Fitting a minibinder to an IrrE N-terminal-like domain

How does a small helical protein hold a surface where greasy and polar groups sit side by side? Our target, an IrrE N-terminal-like domain-containing protein, offers strands, loops and helices that mix aromatic rings with amides and charges. Covering the rings can pay, but burying a polar group without a partner has a cost.

The target sequence is: MPMKLDQLCKEFGVELCLFDASDWHSSGFYNPITKVLGVDVNLSEQEQKQVALHELQHKNHFPYQYQLFRERCELDANRNMIHHLLKEELEIAEDHTQFNYLVFMEKYKLKTIADEAMIKEEYLNLVG

We start from this 63-residue binder: MPPRRFTARELARYHYRRFREILAEEGDPTERRRLQAYFVEAVLPFMGEEFAREFLRLALEDR

In silico complex, binder last:
Amino acid sequence: MPMKLDQLCKEFGVELCLFDASDWHSSGFYNPITKVLGVDVNLSEQEQKQVALHELQHKNHFPYQYQLFRERCELDANRNMIHHLLKEELEIAEDHTQFNYLVFMEKYKLKTIADEAMIKEEYLNLVG
Amino acid sequence: MPPRRFTARELARYHYRRFREILAEEGDPTERRRLQAYFVEAVLPFMGEEFAREFLRLALEDR
Repeated sequence: MPMKLDQLCKEFGVELCLFDASDWHSSGFYNPITKVLGVDVNLSEQEQKQVALHELQHKNHFPYQYQLFRERCELDANRNMIHHLLKEELEIAEDHTQFNYLVFMEKYKLKTIADEAMIKEEYLNLVG
Repeated sequence: MPPRRFTARELARYHYRRFREILAEEGDPTERRRLQAYFVEAVLPFMGEEFAREFLRLALEDR
């Protein structure tokens, strides 16, 4: 069952704050000290959910990891978001063999070679 | 009920107040200094430059 953004925040115990991020280079943030999750108010609800899933994974990245391995931490955050979305898609699908990663990529606006690789890997992890 | 909506400046102010509440609840002065240093050095830069700048501006005004 697809989870709405407010339900997601309740389950993670975080406070959702929508803000105008139009002048920023980032669409959101998560602060593990205050437990505030900030998400760009100008995004669609689905895009906001994707940002939230990405940002919430950073609670598992210590600041020293992020400072030294920023790209790896960002890829891990995207992998977590992809994992969650795939899990929801597979829960509503009658036949997992009908999964089409290109349709999935278009639906969730995932465009990179790294995204494609992560989708394929996470699919195998979920159905394998 | 829809979530609260903020400008970037309003959110920085709200977030600053929340951080001050956390510090006030911490009774150990050494731990309070550690949390402040951690927040400024490790957390604030993660949250974006403009937000971090506004947050720090508020902290200096309230010193």

Every structure and binding verdict here is computed, and none is measured. Each candidate carries one or more mutations and is compared with the template, the best design so far.

We begin with F6R. The binder's F6, in its opening loop, rests against the target's C17 and F19 and makes backbone hydrogen bonds with L18 and D20. For this variant, the predicted affinity declines. The model cannot place the binder reliably, so we have no new contacts to read. Presumably a flexible, charged side chain is a poor substitute for a ring on this nonpolar patch.

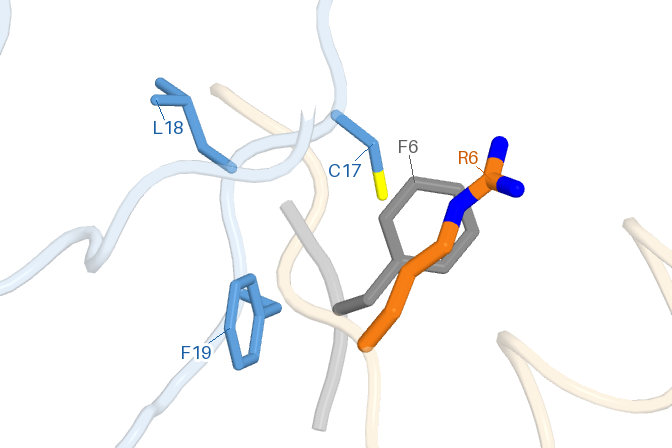
F6R is shown with target C17, L18 and F19, with the old side chain gray, the new one orange and target residues blue. Only one of the repeated predictions is pictured each time, with dashes for its possible hydrogen bonds; the text counts only contacts that most of the models share.

Next, P45E changes a proline in the binder's second helix that has no lasting contact with the target. Against the template, this is predicted to make a better binder, and we carry it forward. The glutamate meets target P63 and Q67 and forms a salt bridge with R70, while neighboring contacts rearrange. That bridge does not persist in later models, so relieving the helix of a proline may matter as much as adding charge.

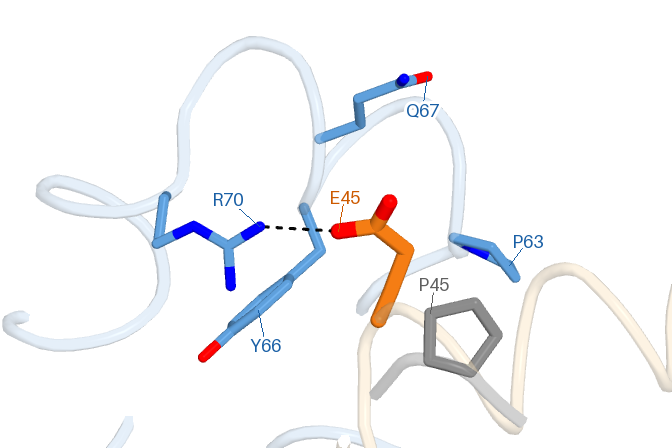
P45E is shown with target P63, Y66, Q67 and R70.

Y38W enlarges a ring on the same helix that touches target I33 and P63. With it in place, the binder plausibly binds about the same, according to the model. Tryptophan also reaches target P32, but the extra surface seems to buy little, and we keep tyrosine.

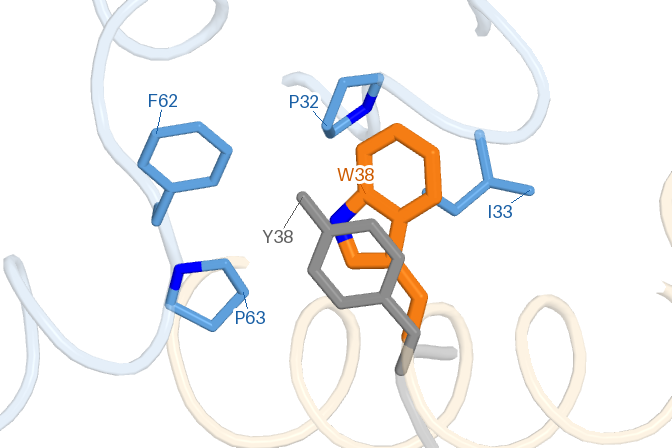
Y38W is shown with target P32, I33, F62 and P63.

M47Q replaces a second-helix methionine lying against target F29 and N31. The predicted affinity improves, and Q47 joins the template. Glutamine keeps the F29 contact and hydrogen-bonds to N31, which binder F39 now touches too. The likely advantage is that a similarly sized side chain now gives the target's amide a polar partner.

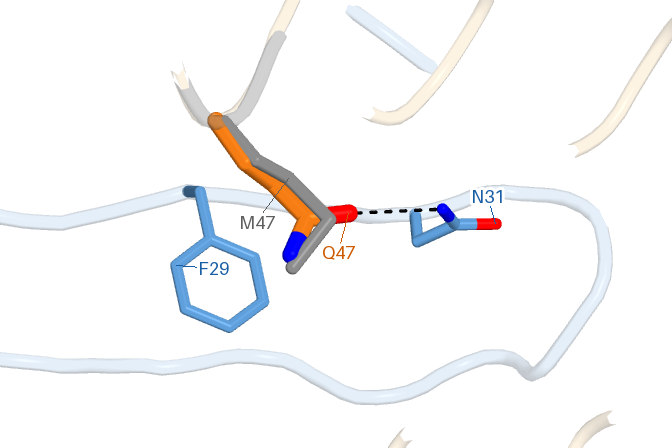
M47Q is shown with target F29 and N31.

L11V shortens a leucine in the first helix that sits on target C17, F19 and F29. This is predicted to leave a much poorer binder. Valine no longer reaches C17, and the binder's P3 and R4 lose their hold on the target's L16–L18 strand. Probably the short, branched side chain underfills the patch and unsettles the neighboring loop.

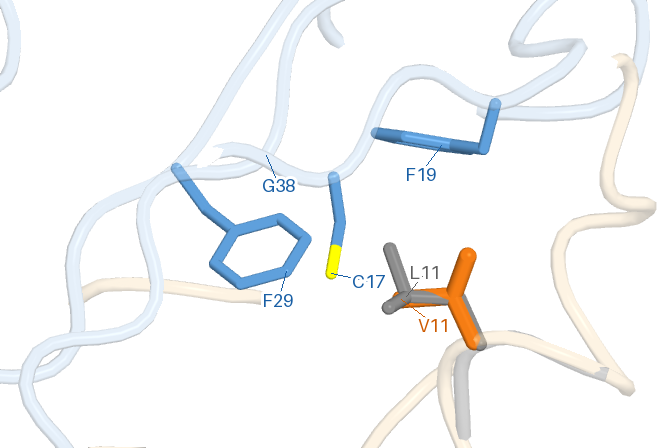
L11V is shown with target C17, F19, F29 and G38.

Now take E45A, F46Y and F51V together. Binder E45 touches target P63 and Q67; F46 lies among P32, H58, H61, P63 and Y66; and F51, in the third helix, covers F19, W24 and F29. The modelled binder plausibly binds about as well, and the template stands. Alanine keeps the glutamate's contacts, tyrosine loses H58 but hydrogen-bonds to the H61 backbone, and valine retains only W24. Gains and losses may cancel, though the result suggests that position 45 can manage without a charge.

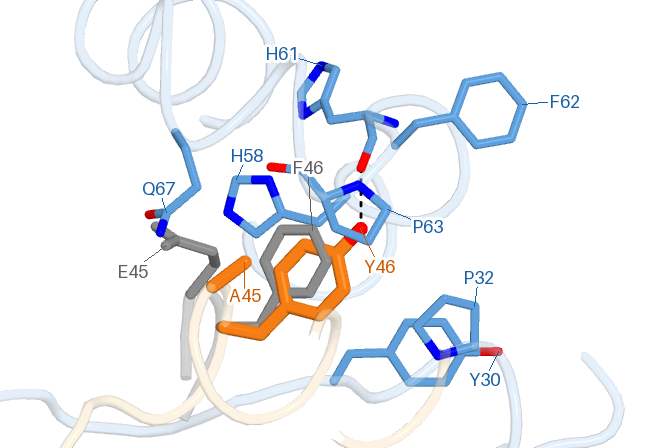
F46Y and E45A are shown with target Y30, P32, H58, H61, F62, P63 and Q67.

F46Y returns alongside Q47D and E50R. Binder F46 occupies the site around target P32 and Y66, Q47 touches F29 and bonds to N31, and E50 leans on W24. The predicted affinity declines. Tyrosine again bonds to the H61 backbone and arginine stays on W24, but the shorter aspartate loses the N31 bond. That loss is a reasonable suspect, although we cannot separate the mutations.

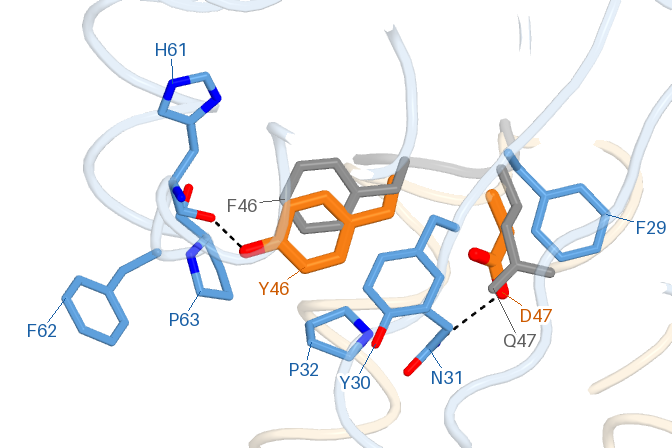
F46Y and Q47D are shown with target F29, Y30, N31, P32, H61, F62 and P63.

Consider R4H, F6H and Y14L. Binder R4 pairs its backbone with target L18, F6 covers C17 and F19, and Y14 contacts C17 and hydrogen-bonds to E15. Together they are predicted to give a far poorer binder. H4 only grazes L18, H6 keeps its backbone bonds but loses C17, and L14 gives up E15. The combined loosening along this strand is the likely cause.

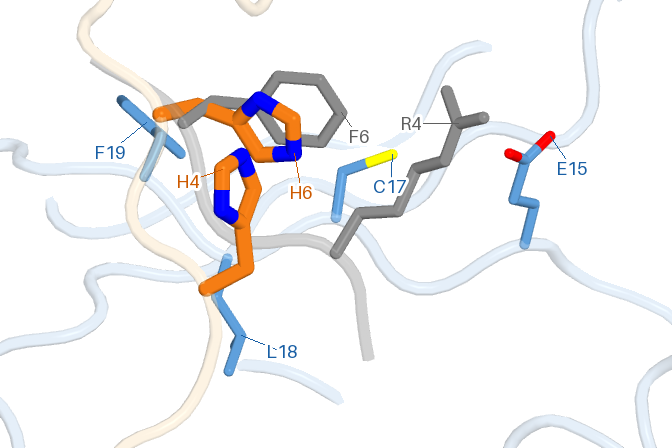
F6H and R4H are shown with target E15, C17, L18 and F19.

I22V trims a first-helix residue touching target T34. In the model, binding is plausibly about the same. Valine just brushes I33 and T34, suggesting that this peripheral contact contributes little. The template keeps isoleucine.

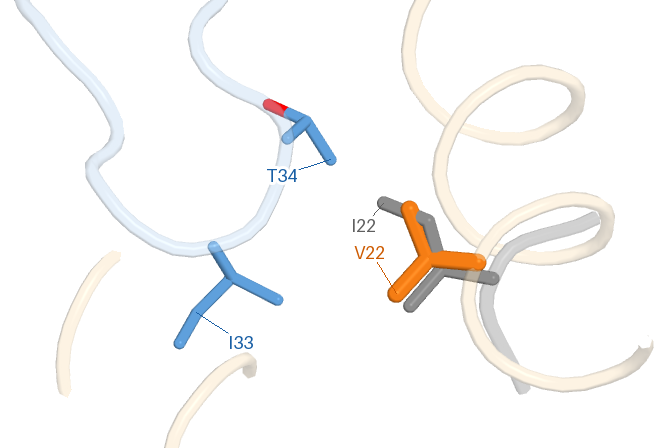
I22V is shown with target I33 and T34.

Then come L11M, Y14F and Y38M. Binder L11 sits on target C17, F19 and F29, Y14 on E15 and C17, and Y38 on I33 and P63. The predicted affinity holds steady, so none is adopted. M11 keeps all the leucine's partners, F14 stays in place without the E15 hydrogen bond, and M38 retains only I33. Methionine apparently supplies the reach that valine lacks at position 11.

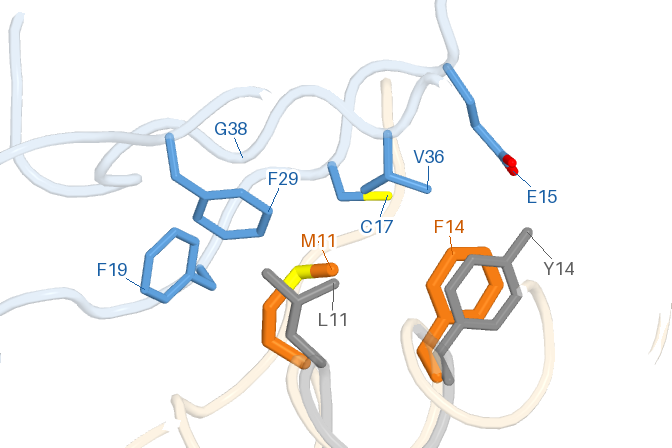
L11M and Y14F are shown with target E15, C17, F19, F29, V36 and G38.

Another candidate combines F6Y, E45D and Q47R, at binder positions facing target C17 and F19, P63 and Q67, and F29 and N31, respectively. It is predicted to be a much poorer binder than the template. Y6 preserves the old contacts, and D45 hydrogen-bonds to Q67 but leaves P63. R47 abandons F29 and N31 for Y30, bonding to its backbone, and binder F46 loses target P32. The disturbed second helix may be responsible, though no mutation is isolated.

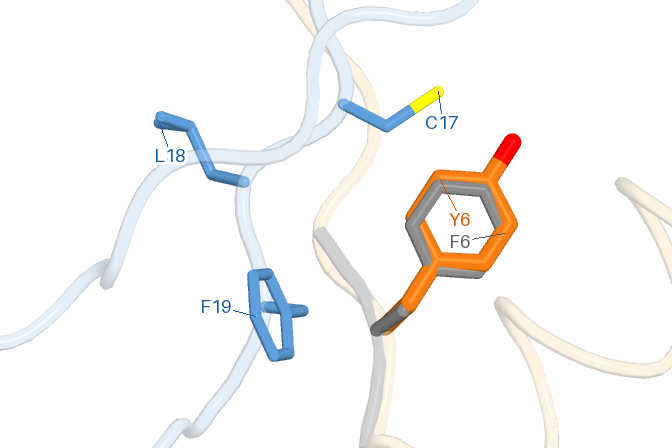
F6Y is shown with target C17, L18 and F19.

P3L alters a proline near the binder's N-terminus that touches target L16 and L18. The computed binding is plausibly unchanged. Leucine finds no consistent partner, so the proline's contacts appear dispensable, but the template stays as it is.

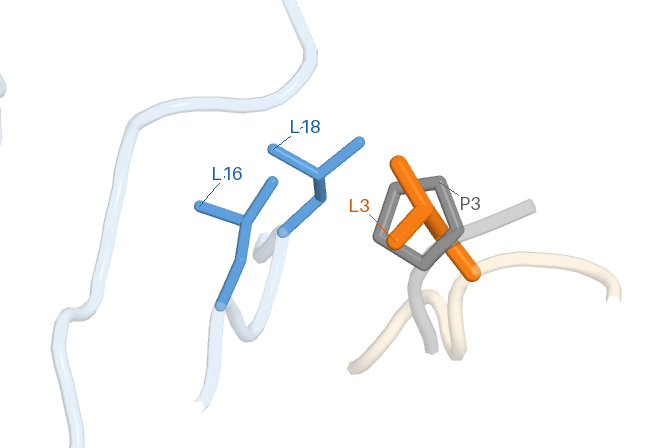
P3L is shown with target L16 and L18.

A8R lengthens a first-helix alanine that touches target W24. The predicted affinity improves, and R8 enters the template. Arginine lies against target F19 and W24 and hydrogen-bonds to the backbone of D20 and S22. It probably suits this spot because its long stem can cover rings while its tip reaches the polar loop.

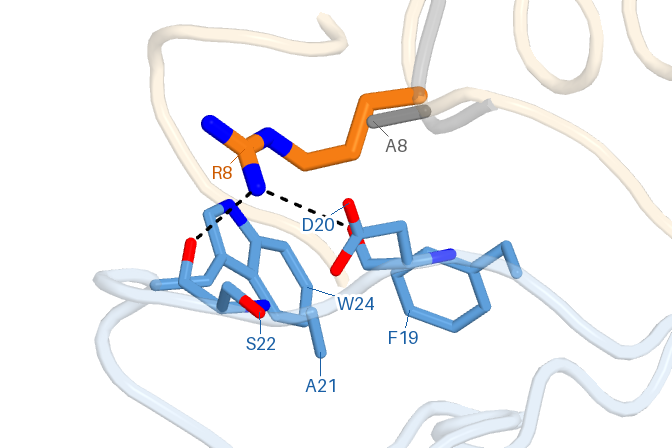
A8R is shown with target F19, D20, A21, S22 and W24.

Q47M restores methionine where glutamine touches target F29 and bonds to N31. This is predicted to leave a poorer binder. Methionine touches both residues without the hydrogen bond, and binder F39 loses N31. Binder R8 gains a salt bridge to target D23, evidently too little to compensate. The reversal supports our reading of the glutamine's role.

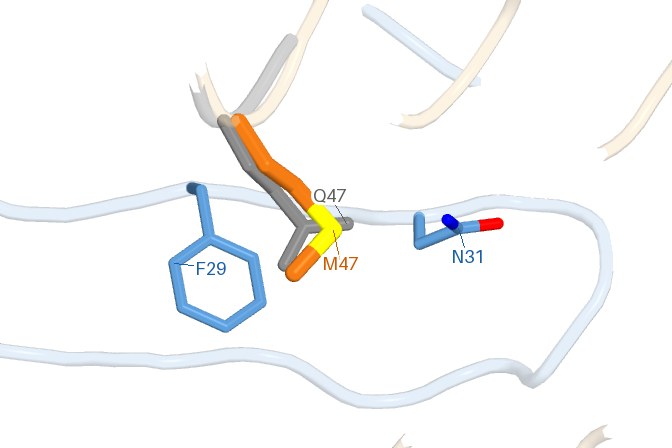
Q47M is shown with target F29 and N31.

Now we have R4K, R8M and Q47L. Binder R4 pairs with the target's L18 backbone, R8 spans F19, W24 and the loop between them, and Q47 meets F29 and N31. By the model's account, this candidate plausibly binds far worse. K4 keeps the pairing and adds a salt bridge to E15, but M8 retains only W24 and L47 only F29. Losing polar anchors at both sites probably outweighs the new bridge.

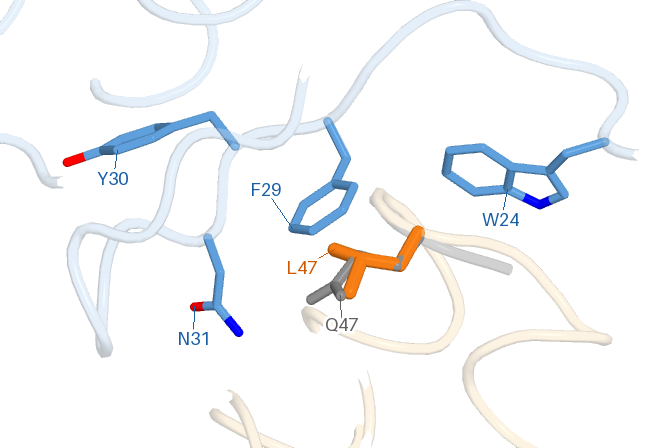
Q47L is shown with target W24, F29, Y30 and N31.

We turn to H15Q, Y38V and E50L. Binder H15 touches target N31 and V36 and hydrogen-bonds to T34, Y38 touches I33 and P63, and E50 hydrogen-bonds to W24. The predicted affinity improves, and all three are carried forward. Q15 keeps N31 and the T34 bond, V38 retains only I33, and L50 lies against W24. Binder R8 trades its bonds to the target backbone for a salt bridge with D23. A nonpolar neighbor for W24 may help, but the contacts do not tell us which mutation earns the gain.

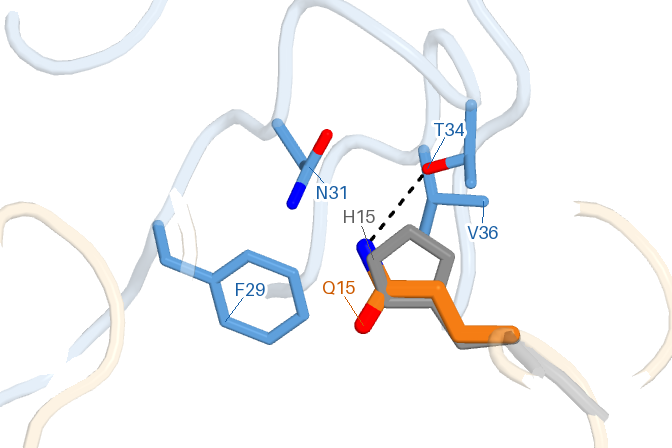
H15Q is shown with target F29, N31, T34 and V36.

That candidate is the best overall. It carries A8R, H15Q, Y38V, P45E, M47Q and E50L, has a confidently modelled interface, and is predicted to bind far better than the starting design.

Its sequence is: MPPRRFTRRELARYQYRRFREILAEEGDPTERRRLQAVFVEAVLEFQGELFAREFLRLALEDR

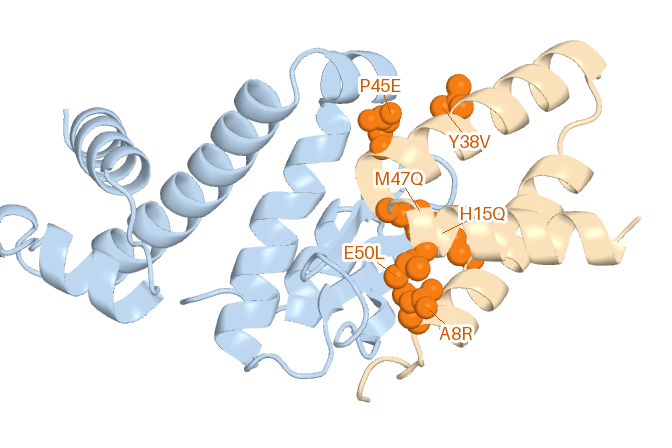
The whole final complex is shown with the target pale blue, the binder pale orange and the side chains that differ from the start as orange spheres.

So what does this target want? The predictions favor a nonpolar anchor over its C17, F19 and F29, with phenylalanine at binder position 6, leucine or perhaps methionine at 11, and the opening loop's backbone paired with target L18 and D20. Around that anchor, they favor side chains that both cover rings and make polar bonds: arginine at 8 for the target's D20–W24 loop, and glutamine at 47 for F29 and N31.

They also favor glutamate over proline at binder position 45, beside an aromatic residue at 46. Glutamine at 15, valine at 38 and leucine at 50 are supported only as a group, while positions 3, 22 and 38 look forgiving. The predictions argue against arginine at 6, a short branched residue at 11, and any tested replacement at 47 that gives up the hydrogen bond to target N31.